# Editing a nanobody against a Lentzea Hsp20 protein

The target is an Hsp20/alpha crystallin family protein from Lentzea.

Target sequence: MTLMRFDPFRELDRLSEQAVRTPRALPMEAFRRGDRCIVALDLPGVDSKDVDVTVERNVVMVKARRDPLRHENDEVLIDERPHGEFSRQFFLGDMLAAGDLSAEFDRGVLVLTIPIAESSKPRKIEVAEQTTVNA

Starting nanobody, numbered sequentially along the chain: QVQLVESGGGLVQPGGSLRLSCAASGFTFSRFAFNWYRQVPGQGLEWVTSIGRTGFPVYADSVKGRFTVSRDNPKSTVSLQMNSLKPEDTGVYYCMAYNPESPSDKHWGQGTQVTVSS

In silico complex, binder last:
């Protein structure tokens, strides 16, 4: 278990939750597959038009919006589905700058494929400290 | 024989728009993701945007909100709509295709010049 061992992602997430009382927005997994890293984020019920991925240097920012299905006149009985704007930010380390990153969105899962460059050494994927506020 | 041909470049004033096109042949278009890069004078190659096999785009922060990438699988073309152009967008724009299942399988176009000058 060496690709993502107890990395800064987990420590930063704990600190963010304590500091800002915001729930973690987007469940994520990341793993290495041969010559590439795969990052998957669960976005059930989100339209692809409401998902935004941007990259600056080696920082990936994922933003998404999920509106409630209910209408103004509906009686709310249970309200556990997160809605509003979500975001997650993570750092790719010294892997290729965003130029080889691709994204696919299918069945509510955003899948990022990040190839390992020939000039890059294998390393852990790092996630930036920021956790955003869910509405 | 794989071929990528960019077109649509030219000279434009700041604030203007251009639409670049990348015509692809010689491979199964739907199996490839596509990137746009630009070579800025005096600097290295800079990534601009990617579009995945399902058509999902990713943008560099510097072009977000101004550029729109799209793909047309039936026509085997990728397009880059560039709005609100700035002098720093000047460069040679390259289309690159790669297979996400085998990322070393990459193909580059020859480039098209974009010049933004007042």
């Amino acid at each position: 278990m060496t690709l993502m061992r107890f990395d800064p992602f987990r420590e930063l997430d704990r600190l963010s939750e304590q500091a800002v009382r915001t729930p973690r927005a987007l469940p994520m997994e990341a793993f290495r597959r041969g010559d590439r890293c795969i990052v998957a984020l669960d976005l059930p019920g989100v339209d692809s038009k409401d998902v935004d991925v941007t990259v600056e240097r080696n920082v990936v920012m994922v933003k998404a919006r999920r509106d409630p299905l209910r209408h103004e006149n509906d009686e709310v009985l249970i309200d556990e589905r997160p809605h509003g704007e979500f975001s997650r930010q993570f750092f790719l380390g010294d892997m290729l700058a965003a130029g080889d990153l691709s994204a696919e969105f299918d069945r509510g899962v955003l899948v990022l494929t990040i190839p390992i460059a020939e000039s890059s050494k294998p390393r852990k994927i790092e996630v930036a400290e920021q956790t955003t506020v869910n509405a | 024989q794989v071929q990528l041909v960019e077109s649509g470049g030219g000279l434009v004033q700041p604030g203007g728009s251009l639409r670049l096109s990348c015509a692809a042949s010689g491979f199964t278009f739907s199996r490839f993701a596509f990137n746009w890069y630009r070579q800025v004078p005096g600097q290295g190659l800079e990534w601009v945007t990617s579009i995945g096999r399902t058509g999902f785009p990713v943008y560099a922060d510097s072009v977000k909100g101004r550029f729109t990438v799209s793909r047309d699988n039936p026509k085997s073309t990728v397009s880059l709509q560039m709005n609100s152009l700035k002098p720093e967008d000047t460069g040679v724009y390259y289309c690159m295709a790669y297979n996400p299942e085998s990322p070393s399988d990459k193909h580059w176009g020859q480039g098209t010049q974009v010049t933004v000058s007042s």

The structures and binding effects described here may look convincing, but all were computed and none was measured.

## Mutant 1: T54N and P103V

With T54N in CDR2 and P103V in CDR3, predicted affinity rose, making this mutant the current lead. Like threonine, N54 rested against target E104 and hydrogen-bonded to the backbone of F105. V103 kept proline's packing on target R36 and P115 and also reached D35, while binder Y98 gained packing on target S102. Either edit could have driven the gain.

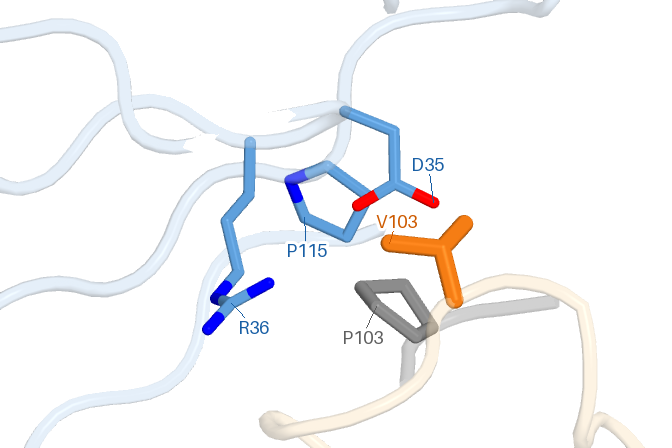
P103V beside target D35, R36 and P115, with the old side chain gray, the new one orange and target residues blue. In every panel, a dashed line is a polar contact in that particular model; a bond that most other predictions lack is treated as absent in the text.

## Mutant 2: Y59W

Y59W, in CDR2, was predicted to bind better and was carried forward. Y59 had made a backbone-to-backbone hydrogen bond with target V55, and W59 extended that pairing to V53. Since these bonds involve the main chain, the larger ring probably helped indirectly, by settling the binder against the target strand.

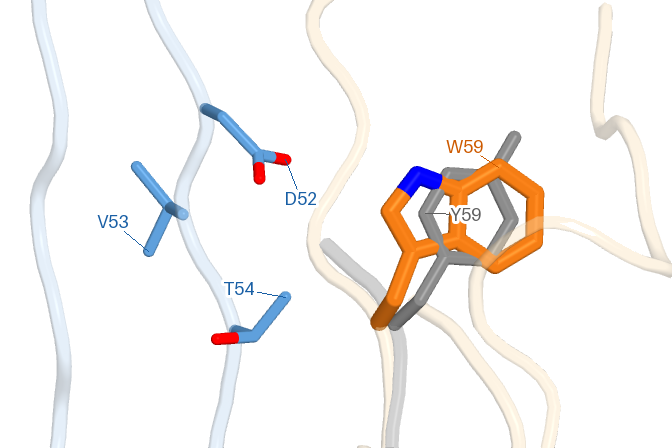
Y59W with target D52, V53 and T54.

## Mutant 3: S50I

Predicted affinity fell sharply with S50I in CDR2. Serine had hydrogen-bonded to the backbone of target L101, whereas isoleucine only packed against L101 and S102. Binder N35 and W47 picked up contacts, but Y37 lost its hydrogen bonds to target G99 and D100, and V58 left A103. The site seemed to suit a small polar group better than hydrophobic bulk.

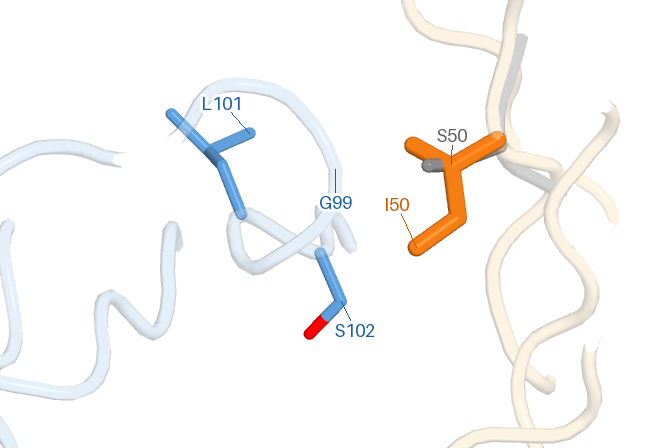
S50I with target G99, L101 and S102.

## Mutant 4: N54D

The CDR2 edit N54D was predicted to bind far worse. No reliable pose emerged, so its contacts were unknown. Aspartate is shaped like asparagine but cannot donate a side-chain hydrogen bond, and its negative charge would sit beside target E104. Either could explain the loss.

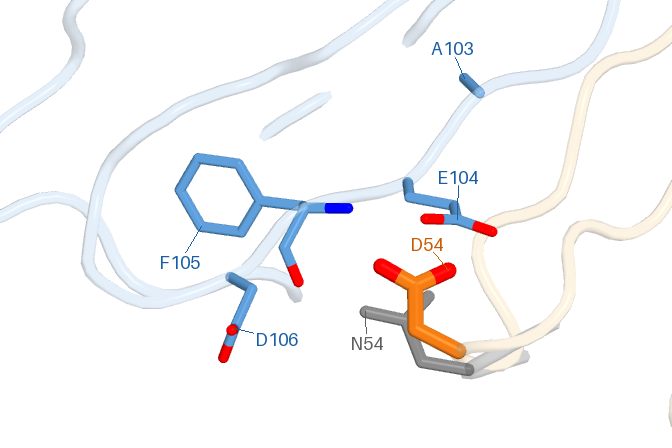
N54D laid onto the earlier pose, with target A103, E104, F105 and D106.

## Mutant 5: Y98W

Y98W in CDR3 raised predicted affinity and joined the current lead. Tyrosine had both packed against and hydrogen-bonded to target D100 and S102. Tryptophan gave up those bonds and lay across L101, S102, T113 and P115. Covering this partly nonpolar patch with a broad ring apparently outweighed the lost polar contacts.

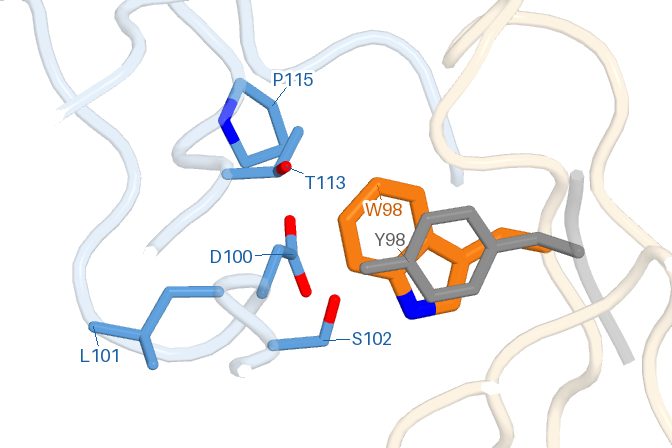
Y98W with target D100, L101, S102, T113 and P115.

## Mutant 6: G52L and F56Y

Combining G52L and F56Y in CDR2 lowered predicted affinity steeply and left the pose uncertain. G52 had just grazed target A103 and E104, while F56 had nestled among V51, V53, A103, F105 and L110. Leucine may have crowded the strand, or tyrosine may have pushed a hydroxyl into a hydrophobic patch.

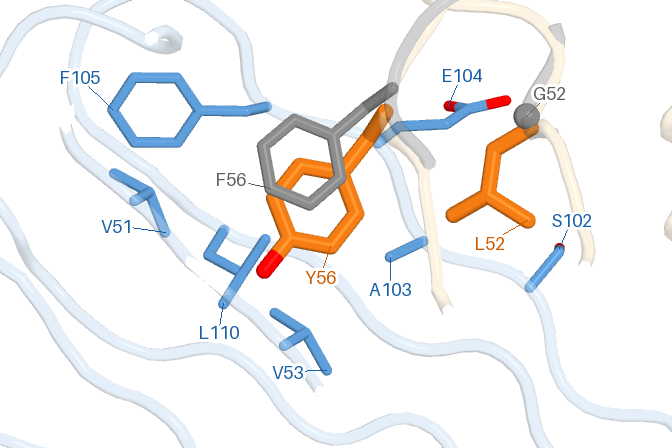
G52L and F56Y laid onto the earlier pose, with target V51, V53, S102, A103, E104, F105 and L110.

## Mutant 7: N54T

N54T restored the starting CDR2 residue and was predicted to bind much worse. The pose shifted, and T54 only brushed target E104 and F105, without asparagine's hydrogen bond. Binder S50 lost its packing on target S102, and binder E101 its salt bridge to R36. Threonine had made the F105 bond in the starting design, so its fit seemed to depend on the other edits.

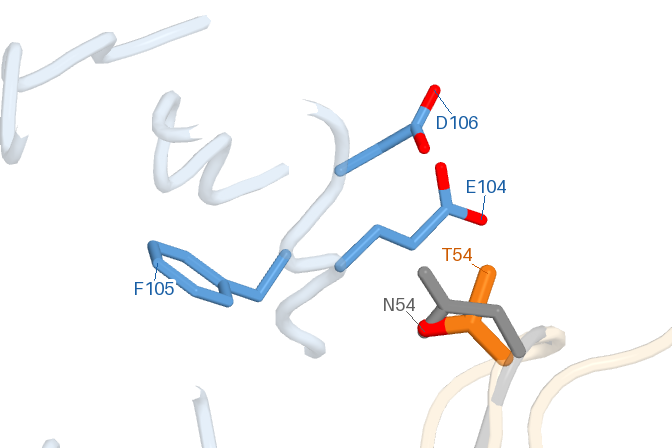
N54T with target E104, F105 and D106.

## Mutant 8: G52S

Predicted affinity dropped a long way with G52S in CDR2. Serine added a hydrogen bond to the backbone of target A103, which glycine had hardly touched. However, binder R53 lost its backbone hydrogen bond and packing with E104, and S50 lost its packing on target S102. Even a small side chain apparently disturbed the loop's close fit.

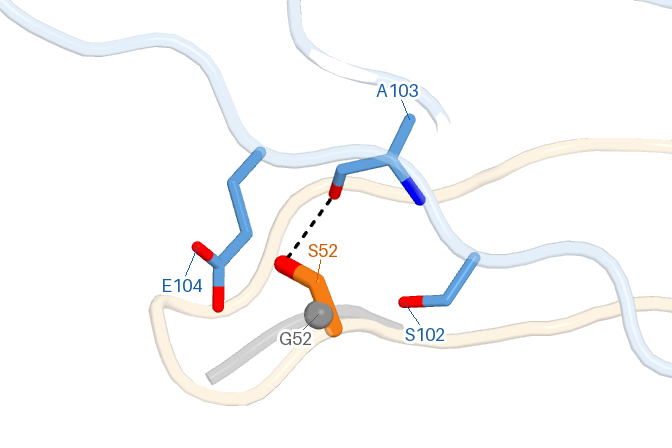
G52S with target S102, A103 and E104.

## Mutant 9: N54I

N54I, in CDR2, was predicted to bind far worse and gave no trustworthy pose. Isoleucine's side chain cannot replace asparagine's hydrogen bond to the backbone of target F105. Like threonine, it also branches close to the main chain, which may have suited this loop poorly.

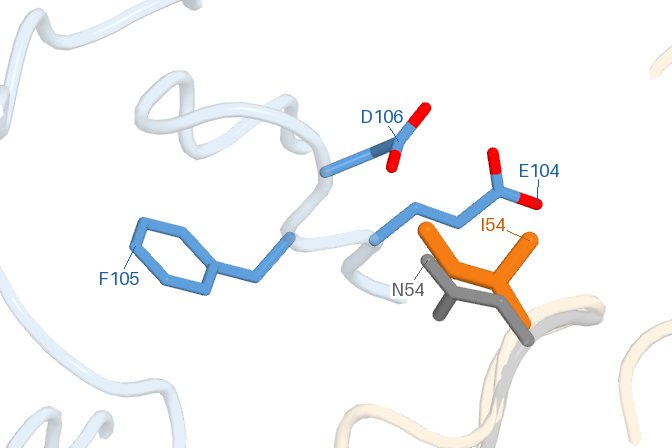
N54I laid onto the earlier pose, with target E104, F105 and D106.

## Mutant 10: S50T and K106Y

Pairing S50T in CDR2 with K106Y in CDR3 caused a large fall in predicted affinity, and the complex could not be placed reliably. Threonine kept a hydroxyl but added a methyl where serine had met target L101 and S102. Tyrosine removed the charge behind lysine's salt bridge with target D100. Either change might have been responsible.

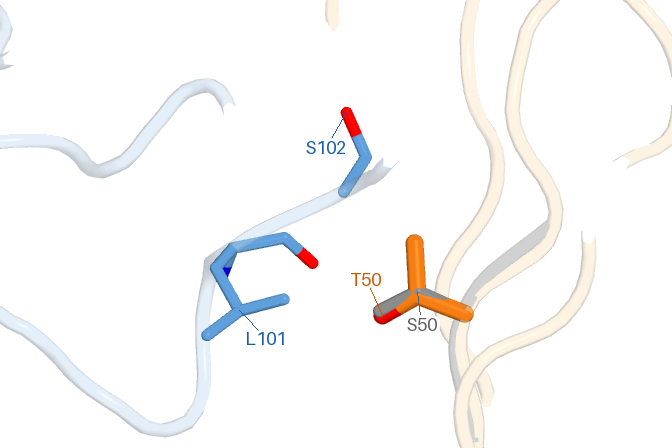
S50T laid onto the earlier pose, with target L101 and S102.

## Mutant 11: N54Y

With N54Y in CDR2, predicted affinity fell. Tyrosine still packed against target E104, but the hydrogen bond to F105 disappeared, as did binder R53's backbone bond to E104 and K106's salt bridge to D100. The ring seemed to preserve surface contact without replacing asparagine's polar anchor.

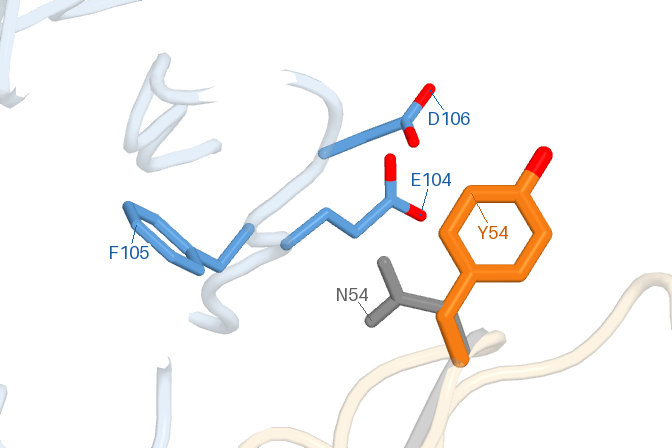
N54Y with target E104, F105 and D106.

## Mutant 12: P57G and K106A

The mutant carrying P57G in CDR2 and K106A in CDR3 was predicted to bind much worse, with no dependable pose. P57 had made only glancing contact with target V53, but glycine could have loosened the loop. Alanine could not keep lysine's salt bridge to target D100. The two effects could not be separated.

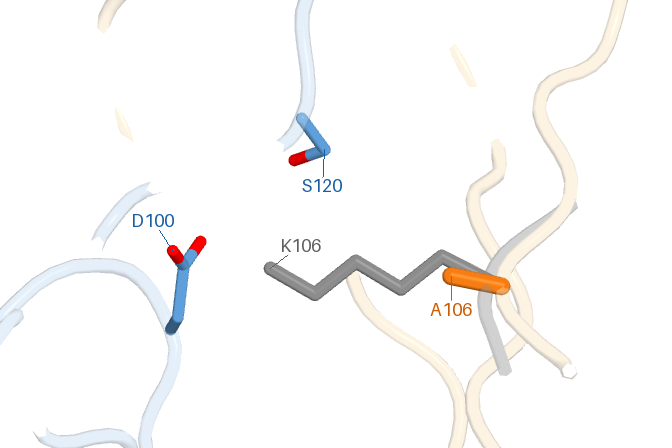
K106A laid onto the earlier pose, with target D100 and S120.

## Mutant 13: W59Y and S102Y

Predicted affinity declined with W59Y in CDR2 and S102Y in CDR3. Y59 kept the backbone pairing with target V55 but lost that with V53, reversing the gain in mutant 2. Binder S102 had grazed target D35, while Y102 found no stable partner. Binder Y37 also lost its hydrogen bond to G99. The reversion probably contributed, though S102Y may have too.

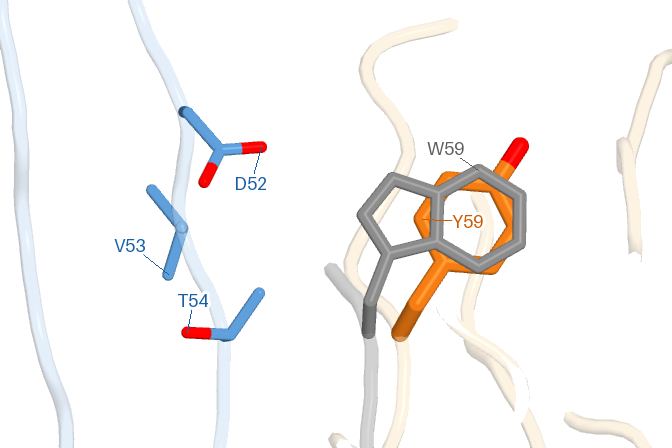
W59Y with target D52, V53 and T54.

## Mutant 14: G52Y and S102G

Together, G52Y in CDR2 and S102G in CDR3 were predicted to bind far worse, leaving the pose unresolved. Binder S102 had only a faint contact with target D35 to lose, whereas tyrosine put a large ring where glycine had skimmed A103 and E104. Given the G52S result, crowding was the likelier cause, though neither edit was tested alone.

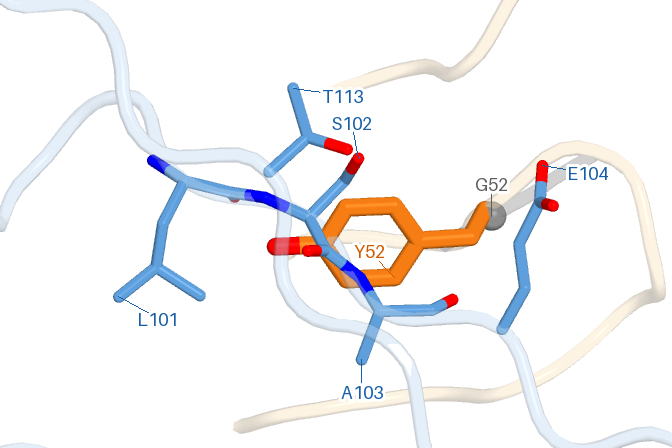
G52Y laid onto the earlier pose, with target L101, S102, A103, E104 and T113.

## Mutant 15: R53N

R53N in CDR2 sent predicted affinity sharply down. Arginine had held target E104 through a salt bridge, packing and a backbone hydrogen bond. The shorter, neutral asparagine scarcely reached it, and binder S50 lost its packing on target S102. Both length and positive charge probably mattered.

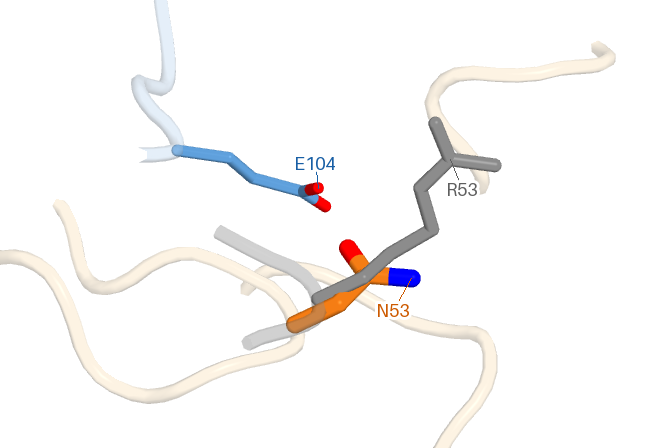
R53N with target E104.

## What this target wants

The best design was mutant 5, which carried T54N, Y59W, Y98W and P103V and was predicted to bind far better than the starting nanobody.

Final sequence: QVQLVESGGGLVQPGGSLRLSCAASGFTFSRFAFNWYRQVPGQGLEWVTSIGRNGFPVWADSVKGRFTVSRDNPKSTVSLQMNSLKPEDTGVYYCMAWNPESVSDKHWGQGTQVTVSS

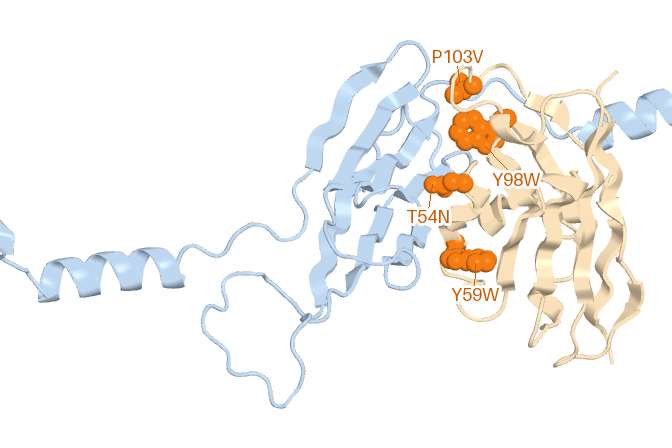
The final complex, with the target pale blue, the binder pale orange and the changed side chains as orange spheres.

The predictions favor a CDR2 fitted closely to the target's strands. Along target L101 to F105, that means a small hydroxyl at binder position 50, glycine at 52, a long positive side chain at 53 and a neutral amide at 54. Binder F56 and V58 cover the hydrophobic surface around target V53 and A103, while tryptophan at 59 supports backbone pairing with V53 and V55.

In CDR3, they favor a broad aromatic at 98 over target L101, S102, T113 and P115. The modelled interface also includes packing by binder V103 and salt bridges from binder E101 to R36, K106 to D100 and K64 to D52, though none was tested in isolation. Framework Y37 and W47 hold the target loop around G99.

The predictions argue against bulk at 50, any side chain at 52, a short neutral residue at 53 and replacing N54, including with a negative charge beside target E104. An added hydrogen bond, as at position 52, is not expected to help if it costs the neighboring contacts.